# Mutating a nanobody against asparagine synthase

The target is asparagine synthase (glutamine-hydrolyzing) from Candidatus Egerieicola pullicola, possibly a single domain of it.

Target sequence: MRQKRPIPAKTADKKKLGFPVPVRAWLRDEQYAGVVRKAFNTPAAEQFFRTKELNAMLDQHISGKRDNWRQIWCIFMFLVWYDEYFVKR

Starting nanobody, numbered sequentially along the chain: EVQLQASGGGLVQAGGSLRLSCAASRSISSAPLVGWYRQAPGKQRELVASISYNDDTDYPDSVKGRFAISRDNAENTVYLQMNSLKPEDTAVYYCNTLYSDARIFWGQGTQVTVSS

Folding the sequences together gives this model.
Amino acid sequence: MRQKRPIPAKTADKKKLGFPVPVRAWLRDEQYAGVVRKAFNTPAAEQFFRTKELNAMLDQHISGKRDNWRQIWCIFMFLVWYDEYFVKR
Amino acid sequence: EVQLQASGGGLVQAGGSLRLSCAASRSISSAPLVGWYRQAPGKQRELVASISYNDDTDYPDSVKGRFAISRDNAENTVYLQMNSLKPEDTAVYYCNTLYSDARIFWGQGTQVTVSS
Repeated sequence: MRQKRPIPAKTADKKKLGFPVPVRAWLRDEQYAGVVRKAFNTPAAEQFFRTKELNAMLDQHISGKRDNWRQIWCIFMFLVWYDEYFVKR
Repeated sequence: EVQLQASGGGLVQAGGSLRLSCAASRSISSAPLVGWYRQAPGKQRELVASISYNDDTDYPDSVKGRFAISRDNAENTVYLQMNSLKPEDTAVYYCNTLYSDARIFWGQGTQVTVSS
């Protein structure tokens, strides 16, 4: 099988080696942004955060108005961890 | 370091089915997002299926109802069941995983060719 990689960066394979991938960038990808938005609107998110503020933070990042990637990622990872914790009860 | 090995591609007649597999060397049980992408010659890479940490799935309209993503956490493997295949599904298919440390890993692609 011949793989063709018309991707803009010739280092795409090197991302499997743990090179930093700009979370900043793929938080603007609809598929990733959609997953984060669903997580930000769960009962768990409502329990710990003001979800209106979470959604505003995400919207501002996607539009490019503000670079909120660290805050978004930190909150998202907490919500993923919280979900895992309750699954393991 | 994480390795993703995609397999299961091949040549199939229109209307047929294929099941792609993506075996990960690191646990996927709580990976925030796992996805399948495809890239046809002369086209941009596009997402065709994703599955999140809580098993929510997502598909673009072009494959919805025909493709199904699933995962087996015990085997660290993600699957893409492709049914009712069409010639326009011909592409190289790639899997990727996003892990909790904000790292994305890509597998090598597997060729899917759908003949009319």

All structures here are predicted, and every verdict on binding is computed from them rather than measured.

## CDR3 and CDR2 against the target's helices

Design 1 makes A102->G in CDR3, a substitution predicted to be neutral for affinity. The alanine's methyl group rests on target W73. Glycine gives that up but forms a backbone hydrogen bond to target W26, while the pose shifts and binder I104 leaves target V21. The gain and losses seem to cancel, and the starting sequence remains the running best.

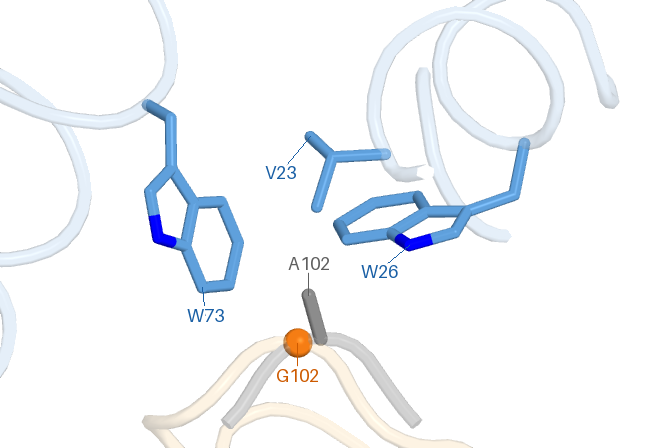
A102->G near target V23, W26 and W73, with the old side chain in gray, the new one in orange and target residues in blue. Dashes in these pictures mark polar contacts in a single prediction; a bond that most other predictions lack is treated as absent in the text.

Design 2 pairs S50->G with Y53->L in CDR2, and the modelled interaction is undermined. Binder S50 only grazes target Q31, whereas Y53 lies across target A39, F76, V80 and D83. The variant cannot be placed reliably on the target. Leucine may cover this largely nonpolar patch less well than a flat ring, though the glycine could also be responsible.

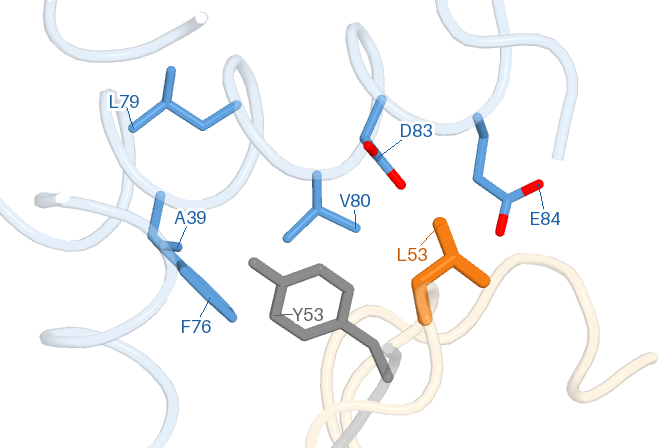
Y53->L with target A39, F76, L79, V80, D83 and E84.

Design 3 puts Y53->F and N54->H on the binder, and predicted binding is level with the running best. Phenylalanine keeps the tyrosine's contacts, adds target L79 and forms a backbone hydrogen bond to target K88. Where asparagine only brushes target D83, histidine hydrogen-bonds to it and rests on target T42. Binder Y37 also gains a hydrogen bond to target Y32. The hydroxyl at 53 looks dispensable in this pairing, but neither mutation is kept.

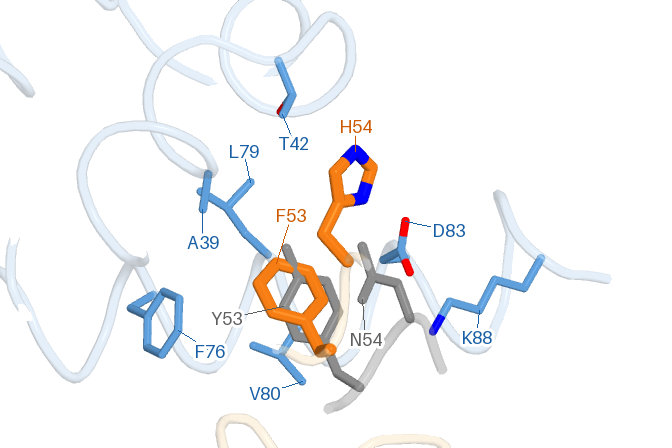
Y53->F and N54->H with target A39, T42, F76, L79, V80, D83 and K88.

Design 4, the CDR3 variant I104->W, is likely to bind about as well as the running best. Tryptophan packs against target V21 and W26, as isoleucine does, and its backbone pairs with that of target F19. The pose shifts, bringing binder V2 and Q3 to target K16 and binder P32 to target V80. The site appears to accept a larger hydrophobic group without rewarding it, so isoleucine stays.

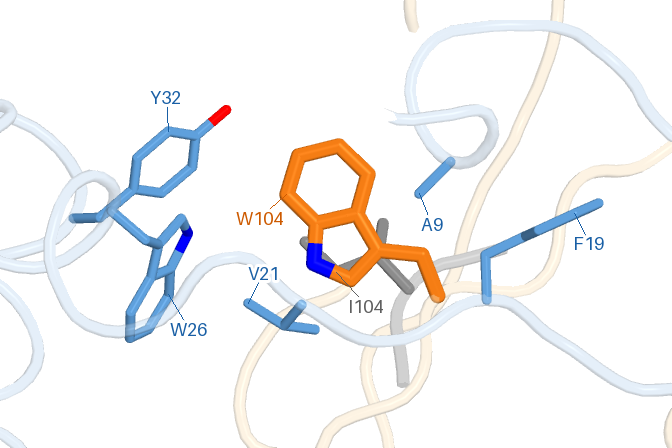
I104->W among target A9, F19, V21, W26 and Y32.

Design 5 makes S52->Y in CDR2, and the binder is expected to bind equally well. Serine contacts target V35, and the longer tyrosine reaches target K38 too. In the shifted pose, however, binder Y53 gains V35 and loses target F76. The ring seems to fit at its neighbor's expense, and it is not adopted.

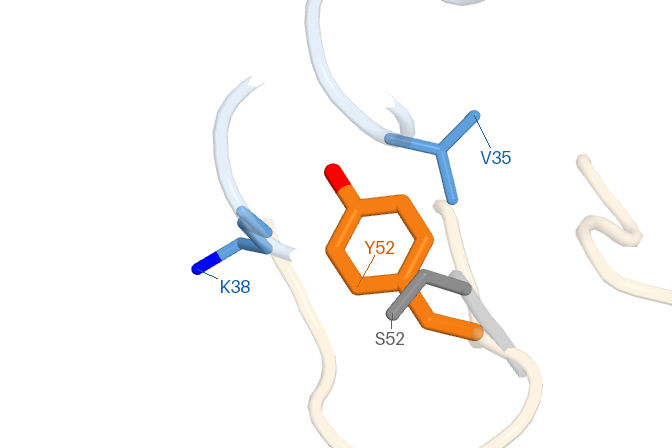
S52->Y beside target V35 and K38.

## The CDR3 tip and the surrounding loops

Design 6 carries A102->P and outperforms the running best in predicted binding. Proline retains the alanine's contact with target W73, extends over target V21 and V23, and forms a backbone hydrogen bond with the V21 main chain. Binder L98 now reaches V21 as well. The nonpolar ring plausibly fills this hydrophobic corner while steadying the loop. This design becomes the running best.

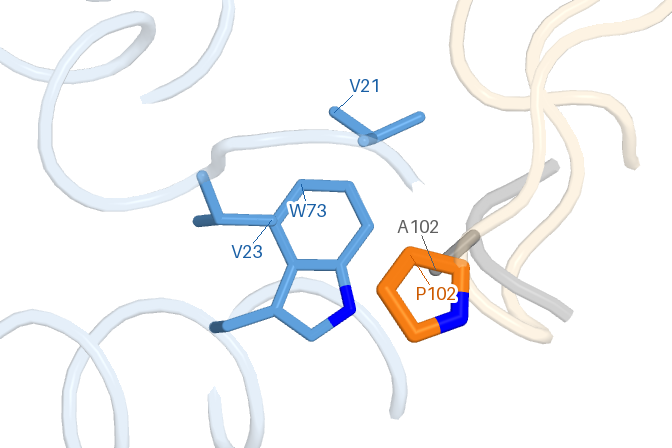
A102->P against target V21, V23 and W73.

Design 7 makes S52->Y with P102 now in place, and the substitution reduces predicted affinity. Here the serine only skims target V35, and the tyrosine variant has no dependable pose. The same mutation is neutral in design 5, so its effect depends on the background. Perhaps the proline leaves the binder less able to shift around the ring.

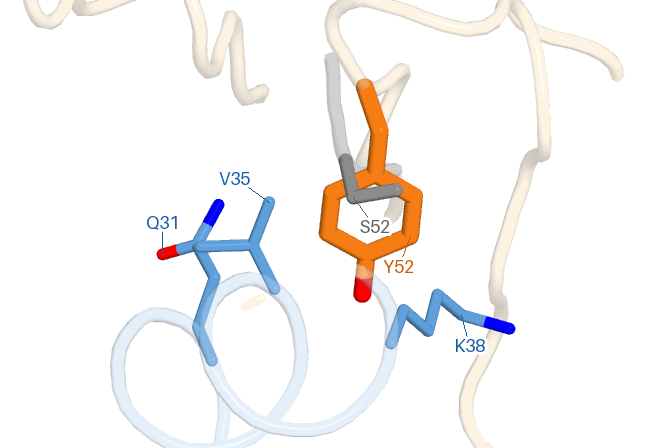
S52->Y near target Q31, V35 and K38.

Design 8 combines L33->Y in CDR1 with R103->S in CDR3, and the computed interaction is weakened. Binder L33 sits against target Y32 and V35, while R103 hydrogen-bonds to the backbone of target G18 and lies along F19 and P20. The variant's placement is uncertain. Tyrosine may crowd the leucine's site, and serine is probably too short to replace arginine, but the two effects cannot be separated.

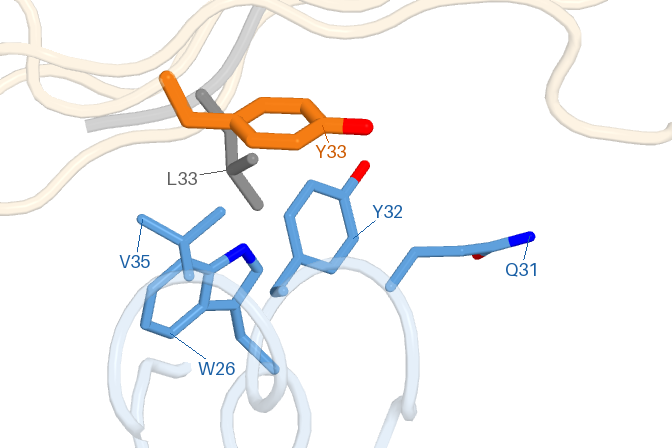
L33->Y with target W26, Q31, Y32 and V35.

Design 9 places D58->S in CDR2, and predicted binding is down relative to the running best. The aspartate has no consistent contact with the target, yet the serine variant yields no convincing pose. The contacts do not explain this, and D58 is retained.

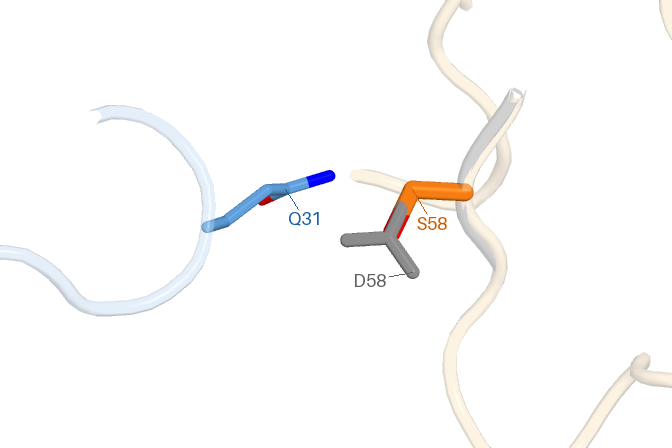
D58->S near target Q31, with the variant laid onto the earlier design's pose.

## The patch around target W73 and F76

Design 10, with P32->G in CDR1 and S100->Y in CDR3, is likely to bind far less avidly than the running best. Binder P32 rests on target F76, and S100 on target M77. No trustworthy pose emerges for the variant. Glycine removes a nonpolar ring and may loosen CDR1, while tyrosine may be too bulky for the serine's place. Either or both could account for the drop.

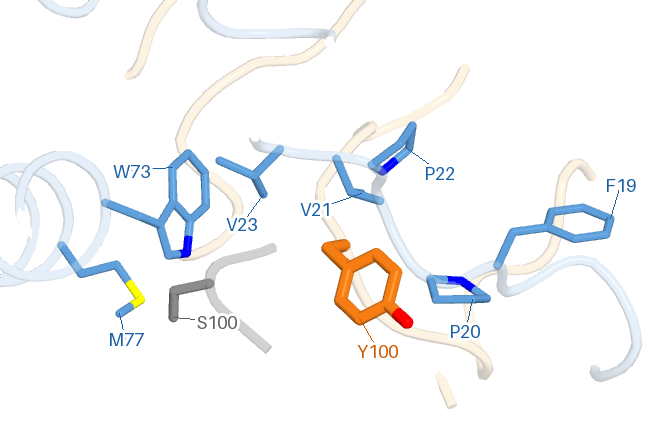
S100->Y near target P20, V21, V23, W73 and M77, with the variant laid onto the earlier design's pose.

Design 11 makes L98->I in CDR3, and the binder is expected to bind worse. Leucine packs against target V21 and W26, while the isoleucine variant cannot be positioned with confidence. The two side chains are equally large and similarly hydrophobic, but isoleucine branches closer to the backbone. That suggests this site is sensitive to shape, and leucine stays.

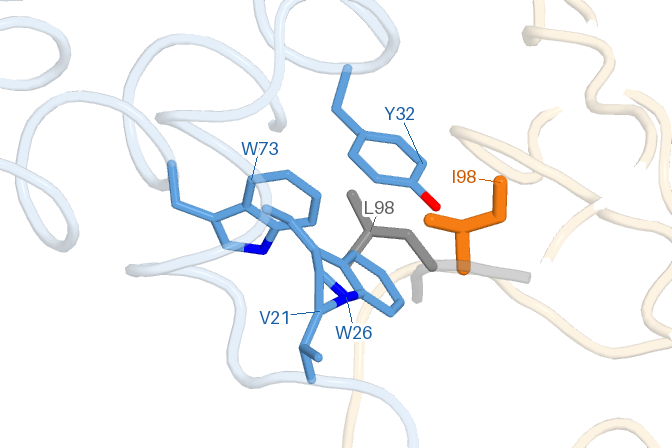
L98->I among target V21, W26, Y32 and W73.

Design 12 brings together P32->L and P102->G, and it surpasses the running best in predicted binding. Of the target's nonpolar residues, binder P32 covers only F76, whereas leucine spans W73, F76 and V80. G102 surrenders the proline's packing and its bond to target V21 for a backbone hydrogen bond to target W26. As the pose shifts, binder Y53 gains target V35, binder N96 and I104 engage target Y32, and binder S29 and S30 lose their contacts around target E84 and K88.

Broader hydrophobic coverage by leucine is a plausible cause, since G102 alone is neutral in design 1. No variant isolates L32, however, so the credit belongs to the pair, and both mutations are carried forward.

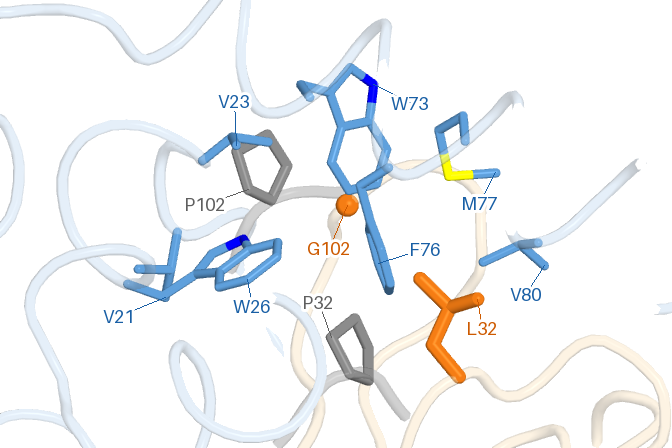
P102->G and P32->L with target V21, V23, W26, W73, F76, M77 and V80.

Design 13 makes S100->D, a substitution that leaves predicted affinity about the same. Serine and aspartate both make only glancing contact with target W73 and M77, so the new charge probably stays exposed to water. Binder L33 picks up target V35 without evident benefit, and the running best stands.

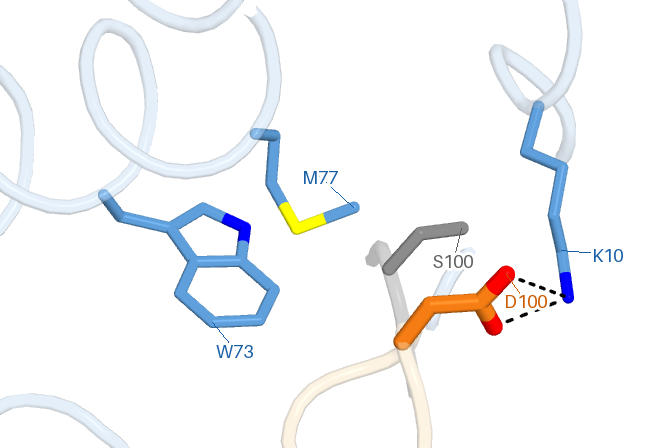
S100->D near target K10, W73 and M77.

## The rim of the interface

Design 14 joins D56->M in CDR2 with G102->S, and the modelled interaction is severely undermined. Binder D56 forms a salt bridge with target K38, which uncharged methionine can only lean against. S102 hydrogen-bonds to target W26 and the backbone of target V21, so it does not lack partners. The lost charge pair is a reasonable suspect, although a cost from placing serine in a nonpolar corner cannot be excluded.

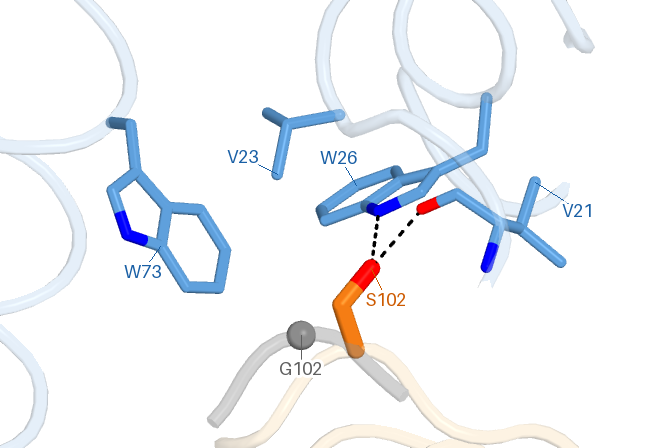
G102->S with target V21, V23, W26 and W73.

Design 15 puts S52->L on the binder, and predicted binding falls far below the running best. Like serine, leucine hardly reaches target V35, but the pose moves. Binder L32 leaves target F76 and V80 for M77, and binder Y53 loses V35. New hydrogen bonds from binder Y37 to target Y32 and from Y53 to target D83 do not compensate. As with tyrosine, bulk at 52 seems to disturb other residues' packing, at a cost that varies with the background.

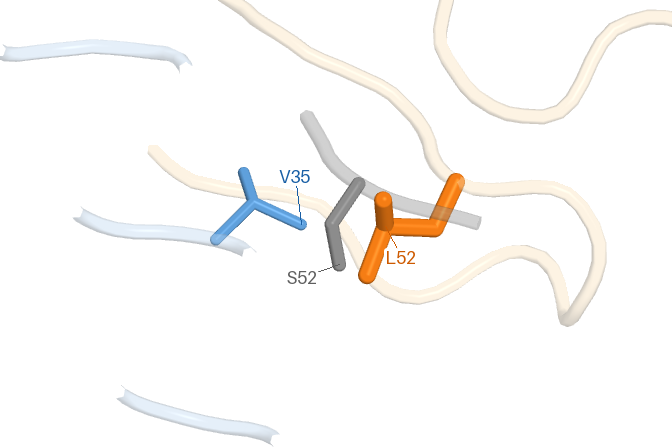
S52->L beside target V35.

Design 16, the CDR3 variant D101->I, is likely to bind much less avidly than the running best. The aspartate makes only slight contact with target W73, and the isoleucine variant has no well-defined pose. The contacts offer little explanation. Aspartate often stabilizes turns that isoleucine fits poorly, so the loop's shape may suffer.

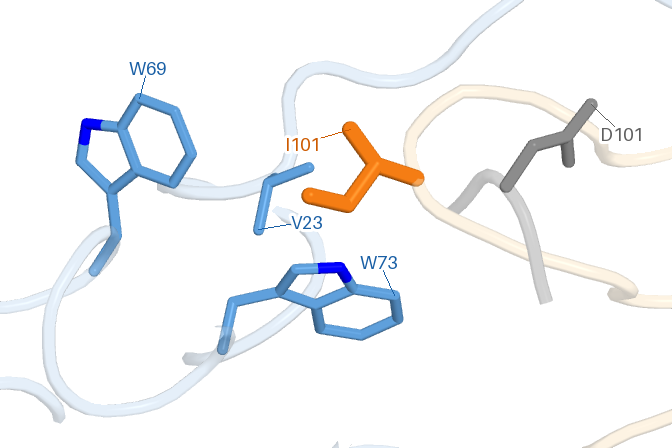
D101->I near target V23, W69 and W73.

Design 17 makes V34->S in CDR1 and S100->N in CDR3, and the binder is expected to bind better. Neither valine nor serine at 34 holds a steady target contact, and N100 grazes target W73 and M77 just as serine does. Binder L33 gains target V35, but that also happens in the neutral design 13, so the contacts leave the improvement unexplained. Both mutations enter the running best.

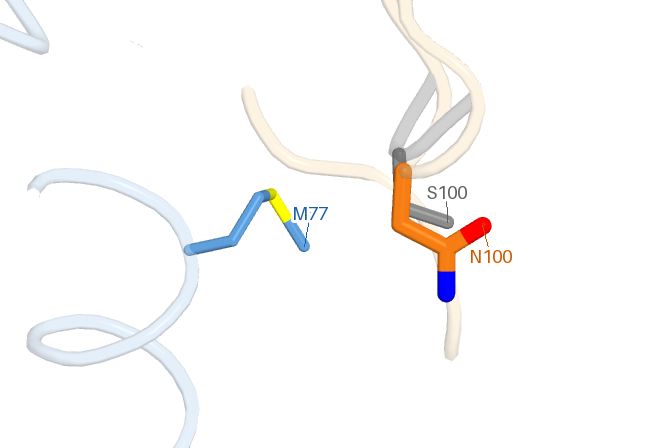
S100->N beside target M77.

Design 18 carries S30->D in CDR1 and outranks the running best in predicted binding. Neither serine nor aspartate touches the target consistently. An effect on loop shape or long-range electrostatics is possible, but no contact accounts for the gain. The mutation is kept.

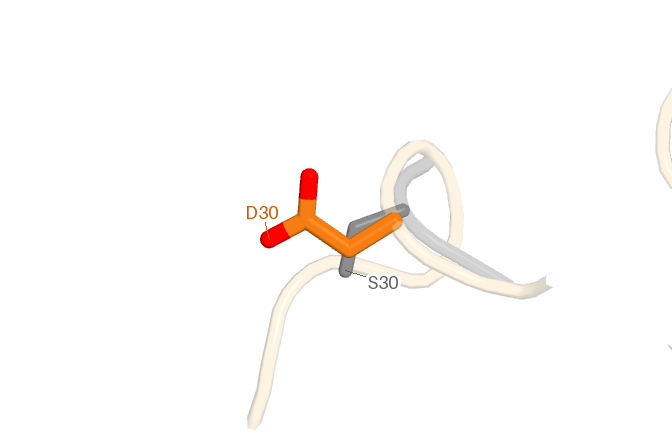
S30->D, with no target residue close enough to be drawn.

## The interface as a whole

The best design overall is design 18, which differs from the start by S30->D, P32->L, V34->S, S100->N and A102->G. It is predicted to bind far better than the starting nanobody, and its interface is modelled with confidence.

Its sequence: EVQLQASGGGLVQAGGSLRLSCAASRSISDALLSGWYRQAPGKQRELVASISYNDDTDYPDSVKGRFAISRDNAENTVYLQMNSLKPEDTAVYYCNTLYNDGRIFWGQGTQVTVSS

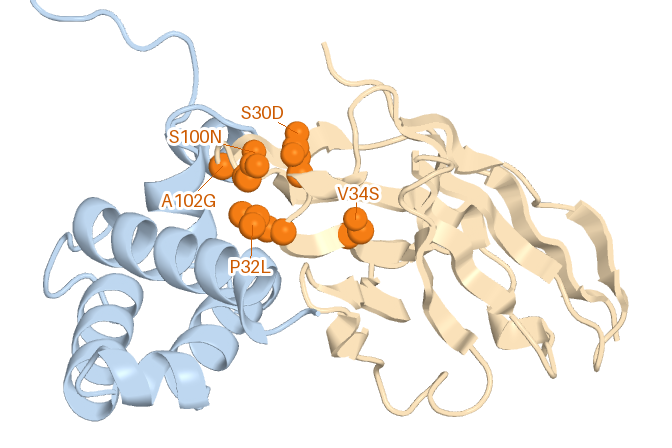
The final complex, with the target in pale blue, the binder in pale orange and the side chains that differ from the start as orange spheres.

The predictions favor a binder that covers the nonpolar faces of the target's helices. Leucine at binder 32 spans target W73, F76 and V80, and an aromatic ring at 53, tyrosine or phenylalanine, covers F76, V80 and D83. Binder L33 lies on target Y32 and V35, while L98 and a large hydrophobic residue at 104 meet target W26. At 102, the models favor either proline against target V21, V23 and W73 or, together with L32, a glycine whose backbone bonds to W26.

Polar partners surround this core. Binder D55 and D56 form salt bridges with target K88 and K38, and binder N96 and framework Y37 hydrogen-bond to target Y32 and Q31. Framework R71 lies close to the like-charged K88, an untested possible liability. The predictions also favor aspartate at 30, 58 and 101 and the pairing of S34 with N100, although none of these has a substantial target contact.

They argue against bulk at 52 and isoleucine at 98 or 101. With less certainty, because each comes paired with another mutation, they also discourage glycine at 32, tyrosine at 33 or 100, leucine at 53 and loss of the charge at 56.